# Changes to an antibody Fv against ribosome-binding factor A

The target is bacterial ribosome-binding factor A: MSQRVQRVSELVKRELSMVLERHYRMDNAILTVHEVRATPDLKQCFAYVGIISTAGNEESIIEKLNKQRGAIQREVHKRIVMKNSPQIFFRLDKSVERGVKILNAIDNLPPPADPLPEGEEEPEMK

The starting Fv, its heavy (HC) and light (LC) chains each numbered sequentially: VH: QVQLVQSGAEVKKPGSSVKVSCKASGGTLGSPVTSWVRQAPGQGLEYLGWIHLYSGVPKYNEKFKGRVTITADKSTSTAYMELSSLRSEDTAVYYCARFRHSSSSGKKGKDYWGQGTMVTVSS VL: DVVMTQSPLSLPVTLGQPASISCRSSQSLVGFLGETLLYWFQQRPGQSPRRLIYKASNRDSGVPDRFSGSGSGTDFTLKISRVEAEDVGVYYCMQSKTLIHTFGQGTKLEIK

Computed backbone of the complex, before any changes:
């Protein structure tokens, strides 16, 4: 990962965290941006969000964030010094659970029928 | 399927502490939050708090602040609830629970409860 | 704190007849997603609680369709269209609008 990609990723993470805390607060959930990964071409960012909700609606919250990403991106882009601002896509951070499933899938090929929700892919993860 | 198994019943003296475990097994439902609820004999349900299993972030009912500690061991998918300075009114069945519902793929909601742990505080 | 108030607290019902339980919250239970964060639980004698209804009106997996939930805002109702002997127990409403949930007092359903 280039220093530019790392720098953009950290900048977006910081500004996105501020926007979510200021404008997208919830009484029934705690949202934390754990990681942002920019693509090498800097056109896209994947924001991995930890969600703590006792209503069991973590995936629905991610879906709503993605439906509102245009407005969220506009707020984030106001404070970022870049020629072209990346699009932001939200993912639920399941890194520990995904790590366990990935290890199980390696042991039991093919991968189990529990990927990210249908049609969801993480470009540039590899 | 997901199963929550709690530690066994306990008899305690006033002023002591109790630690109840709740082990999740049998699946990855995407709701890593474990909640703790108690019920005194003949009484209703009372929410104690919860913990996010992987982050270790807990939240407590202010009624119990200073006396309740909720922890997790993510390597074993086990949550713990410890209640200190026990009083006779803390005699109750203590439940752990996890709740799931999802808007994706039309999946219906479901809850999972431990079998309950009777804690008796007697002098 | 969100206070949840149920009525009646005791509900004797004749087998085969309908039953209705009310729950009122001290504030609106509409969450960020626009959904109503109200839940109904059943606890049969000697058993752990079991969720019946989530988000005011959705039945959990395996819950018979004689159970239905309705309401919005602050006023909610659980209905049982035809009470069966197995429905004996205590029914609780619960809100999840706040990170620390609160239950209603419970409604004890008994067969006359």

None of these binders has been made or assayed, so structures and outcomes alike are predictions.

1. HC K110→Y with LC T36→S is predicted to bind better, and becomes the reference. Neither position, in CDR-H3 and CDR-L1 respectively, holds a steady contact with the target before or after. The pose shifts, but the contacts do not explain the gain.

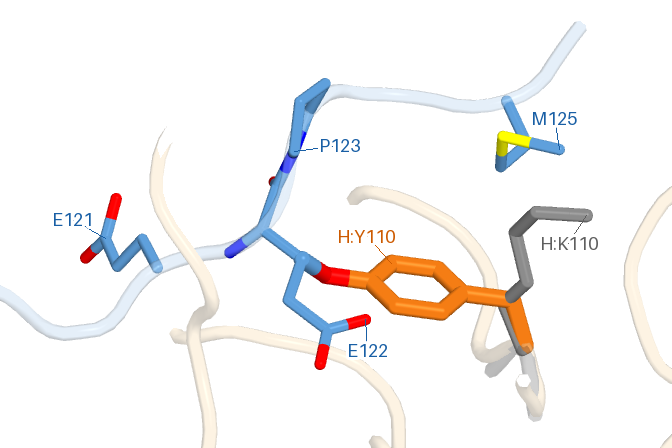
HC K110→Y, with the old binder laid onto the new pose, the old side chain gray, the new one orange, and target E121, E122, P123 and M125 blue. These views use one predicted model apiece and draw its polar contacts as dashes; the text goes by what most predictions agree on, which may be fewer bonds.

2. HC H101→S with LC H101→N is expected to reduce affinity, so the reference stays. In CDR-H3, serine trades a light touch on target A55 and G56 for a hydrogen bond to the A55 backbone. In CDR-L3, asparagine loses the histidine's hydrogen bond to target T54, and in the shifted pose LC L33 comes off target N57. These losses may outweigh the new bond.

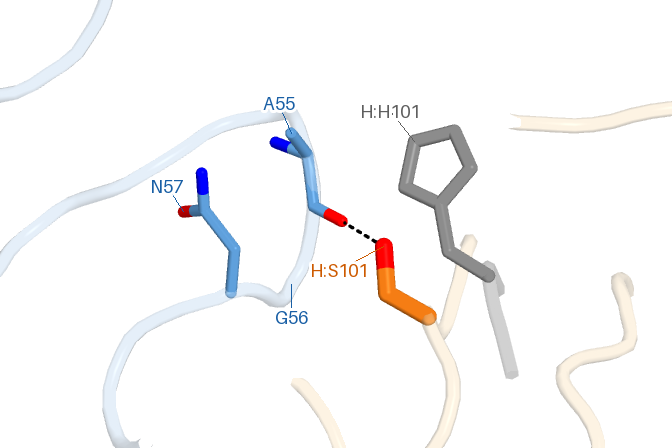
HC H101→S beside target A55, G56 and N57.

3. HC L29→G with LC L33→Y is far less likely to bind, by the model, and is dropped. The Fv can no longer be placed reliably, so there are no new contacts to read. In the reference, LC L33 of CDR-L1 sits against target N57, S60, I61 and K64, where tyrosine may be too bulky. HC L29 has no lasting target contact, though glycine could loosen CDR-H1.

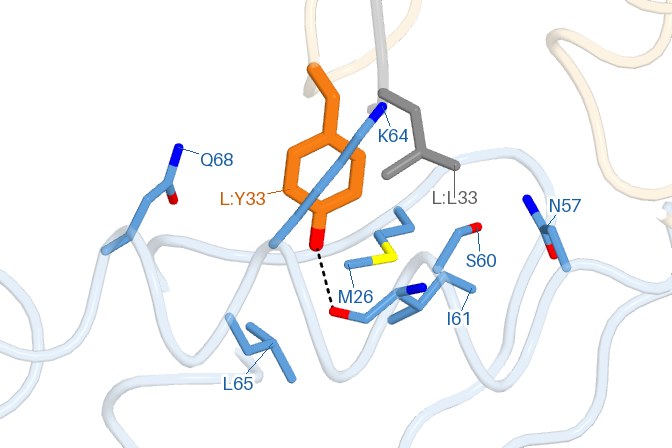
LC L33→Y among target residues including N57, S60, I61 and K64.

4. HC L29→V with HC H101→D is expected to enhance affinity, and both are kept. HC position 29 stays out of the interface. Where the histidine only grazes the target, HC D101 makes a main-chain hydrogen bond with target T54 and rests on A55. The pose adjusts, adding hydrogen bonds from HC S104 and S105 to target S60 and E59, and a salt bridge from HC K107 to target E97. A better-seated CDR-H3 seems the likeliest explanation.

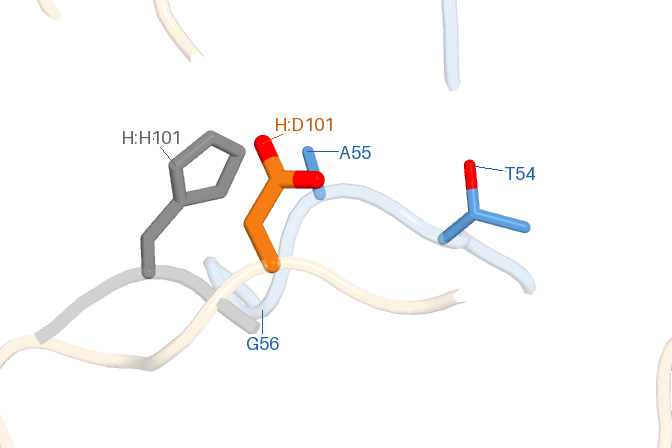
HC H101→D beside target T54, A55 and G56.

5. HC S102→K with LC S96→D is predicted to bind worse, and is set aside. The lysine loses the serine's faint contact with target A55, while LC D96, in CDR-L3, hydrogen-bonds to target N28 and T54. Despite some added packing in the shifted pose, HC R100 loses its salt bridge to target E58, and the HC D101 backbone bond slips from target T54 to A55. That disturbance of CDR-H3 may be the cost.

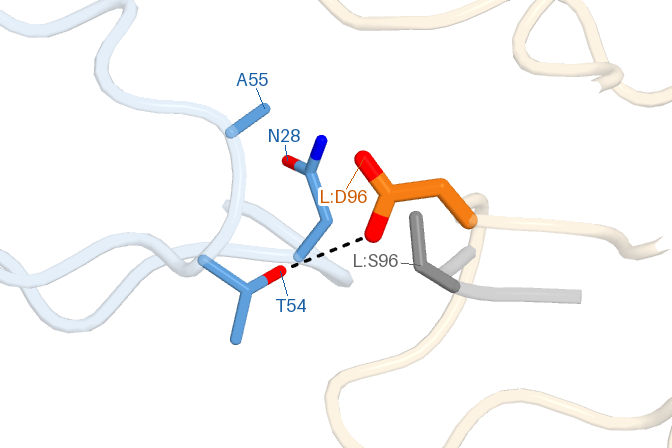
LC S96→D with target N28, T54 and A55.

6. HC H52→V with LC T98→N leaves predicted affinity about the same, and the reference stands. In CDR-H2, valine keeps the packing on target I52 but gives up the histidine's packing and hydrogen bond at target V96. LC position 98 remains peripheral, and HC S105 loses its bond to target E59 as the pose moves. The lost contacts appear dispensable here.

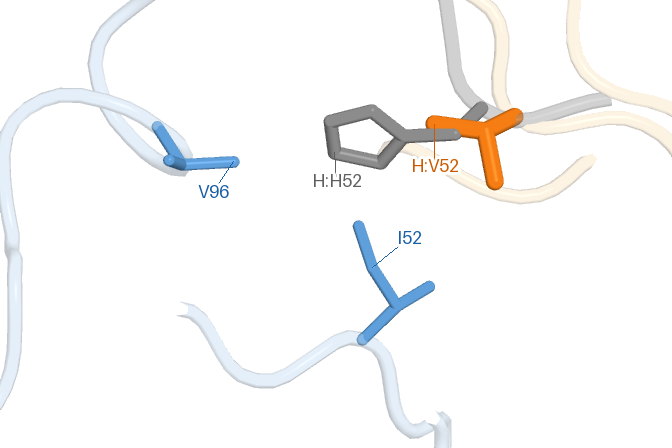
HC H52→V with target I52 and V96.

7. LC F32→Q with LC L99→N is predicted to bind far worse, and is discarded. No dependable pose emerges. In the reference, LC F32 lies against target M26, I61 and K64, while LC L99 covers target N28, A29 and I30 and pairs with the D27 backbone. Making both polar probably strips away nonpolar packing, although this step cannot apportion the loss.

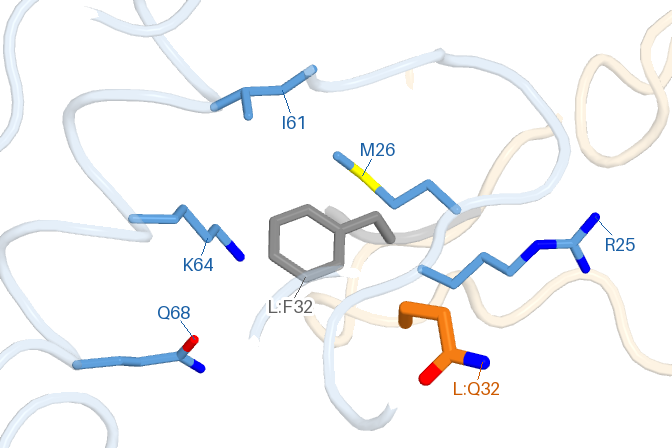
LC F32→Q with target R25, M26, I61, K64 and Q68.

8. LC T98→Y with LC L99→N is expected to reduce affinity sharply, and neither is kept. Again the model cannot settle on a pose. LC T98 only brushes target D27 and N28, so suspicion falls on losing the leucine, the change shared with step 7, though it is never made alone.

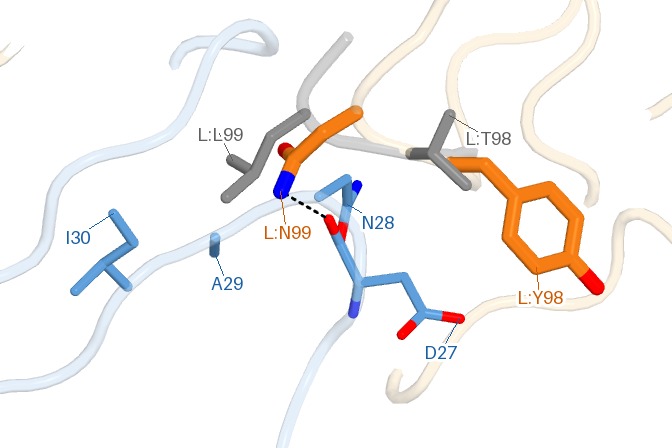
LC L99→N and LC T98→Y along target D27, N28, A29 and I30.

9. With HC H52→I and HC S104→K, the Fv is less likely to bind, by the model, and the reference holds. Isoleucine keeps target I52 and loses V96, and the shifted HC S105 again lets go of target E59. Step 6 tolerates those losses, which points tentatively to the lysine: it swaps a hydrogen bond to target S60 for glancing contact with E59 and E63, forming no salt bridge.

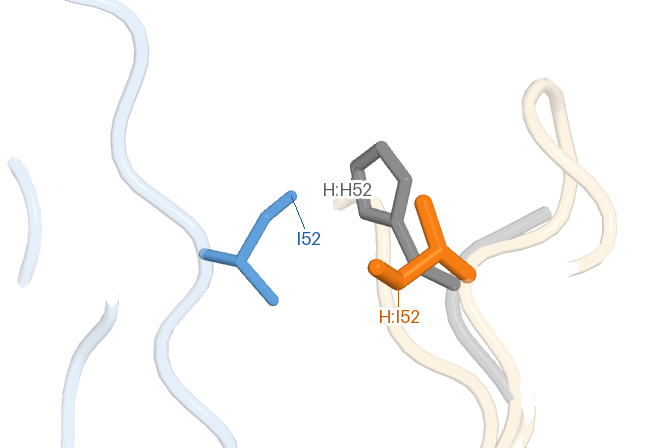
HC H52→I beside target I52, with the old binder laid onto the new pose.

10. HC S102→P with LC S96→K is predicted to bind better, giving a new reference. Proline merely skims target G56, as serine does A55, but may stiffen CDR-H3. LC position 96 goes from grazing target N28 to hydrogen-bonding with both the backbone and side chain of target T54. This plausibly outweighs the bonds lost from HC S105 to target E59 and from LC K97 to target N28. Unlike in step 5, T54 is engaged without dislodging HC R100 or D101.

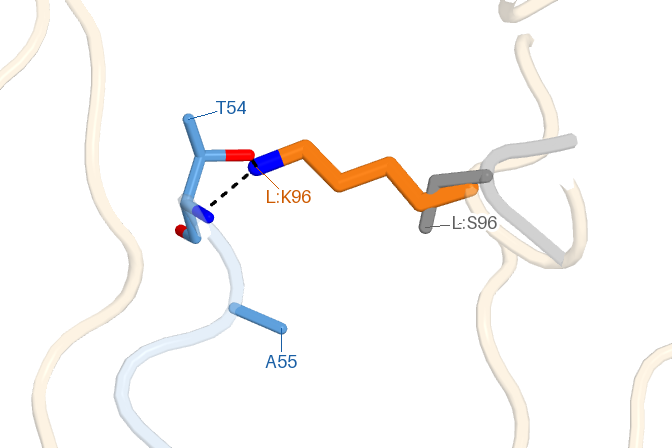
LC S96→K with target T54 and A55.

11. HC P32→D with LC F32→Q is expected to enhance affinity, and both carry forward. In CDR-H1, aspartate gives up the proline's contact with target E97. The glutamine leaves target I61 and K64, lies along M26 and D27, and hydrogen-bonds to the R25 and D27 backbone, a natural partner for an amide. Elsewhere, packing is gained at target M26, I52 and T54 and lost at I61, E97 and R98. Since glutamine is accepted here, LC L99→N looks more culpable in step 7.

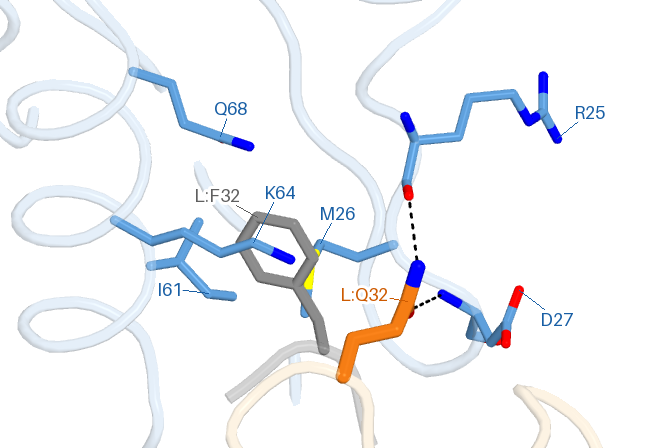
LC F32→Q among target residues including R25, M26, D27 and K64.

12. HC F99→A with HC S103→K is much less likely to bind, by the model, and is rejected. Alanine loses a marginal contact with target T54, while lysine stays on target G56 and gains a salt bridge to E58. The pose shifts, and although HC W50 and LC H101 reach target T54, HC R100 loses both T54 and E58, and HC D101 loses its backbone bond. The phenylalanine may brace CDR-H3, or the lysine may compete with the arginine.

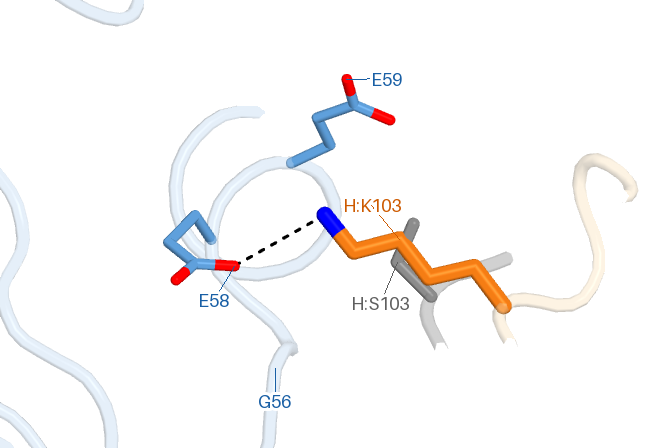
HC S103→K with target G56, E58 and E59.

13. HC R100→Q with HC S104→H is predicted to bind about equally well, so the reference is unchanged. Glutamine stays against target T54 and replaces the E58 salt bridge with hydrogen bonds to the backbone of target S53, A55 and G56, apparently a fair exchange. HC position 104 makes only slight contact either way.

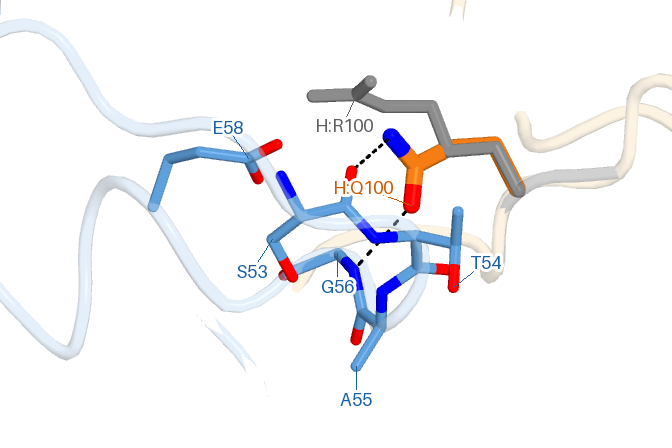
HC R100→Q with target S53, T54, A55, G56 and E58, the old binder laid onto the new pose.

14. HC R100→T with LC L37→K is expected to reduce affinity, and is not adopted. Threonine also keeps target T54 and forfeits the salt bridge, but bonds only to the T54 backbone, perhaps being too short to compensate as glutamine does. LC L33 regains target I61. The CDR-L1 lysine may also cost something, bringing a charge near target N28, A55 and N57 where leucine just grazes N28.

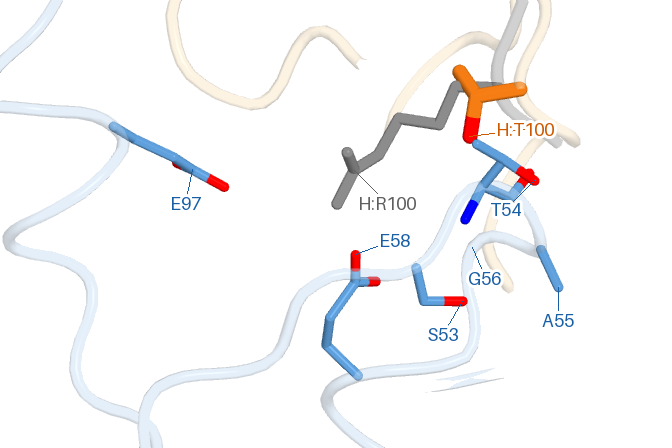
HC R100→T among target residues including T54, A55 and E58.

The best design comes from step 11 and is predicted to bind far better than the start, with a confidently modelled interface. It carries HC L29→V, P32→D, H101→D, S102→P and K110→Y, with LC F32→Q, T36→S and S96→K.

Its sequence: VH: QVQLVQSGAEVKKPGSSVKVSCKASGGTVGSDVTSWVRQAPGQGLEYLGWIHLYSGVPKYNEKFKGRVTITADKSTSTAYMELSSLRSEDTAVYYCARFRDPSSSGKKGYDYWGQGTMVTVSS VL: DVVMTQSPLSLPVTLGQPASISCRSSQSLVGQLGESLLYWFQQRPGQSPRRLIYKASNRDSGVPDRFSGSGSGTDFTLKISRVEAEDVGVYYCMQKKTLIHTFGQGTKLEIK

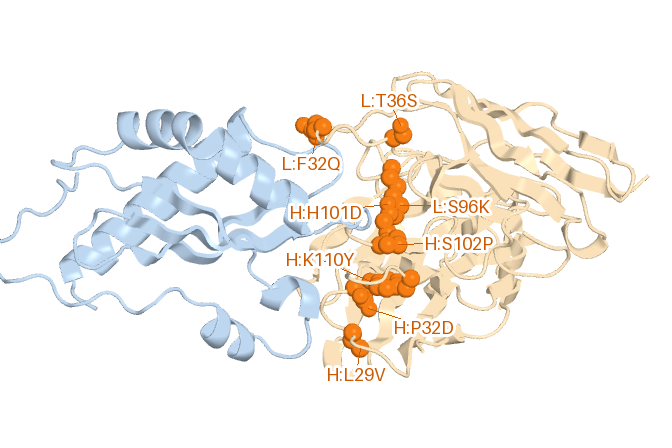
The final complex, with the target pale blue, the binder pale orange and side chains that differ from the start as orange spheres.

The predictions favor a binder that grips the target's T54–G56 loop, largely through its backbone. Aspartate suits HC 101 and lysine LC 96, alongside proline at HC 102. HC 100 seems to want a long polar side chain, either arginine reaching target E58 or glutamine bonding to the main chain. Around this centre, they favor leucine at LC 99 against target N28–I30, leucine at LC 33 against the helix bearing target S60 and K64, and glutamine at LC 32 along target R25–D27. HC W50, H52 and V57 cover target I52, with valine tolerated at HC 52, while HC K107 pairs with target E97.

Because the changes come in pairs, individual preferences remain inferences. With that caution, the predictions argue against asparagine at LC 99, a bulky ring at LC 33, alanine at HC 99, lysines at HC 102–104, and any new contact bought by pulling HC R100 and D101 off their target partners.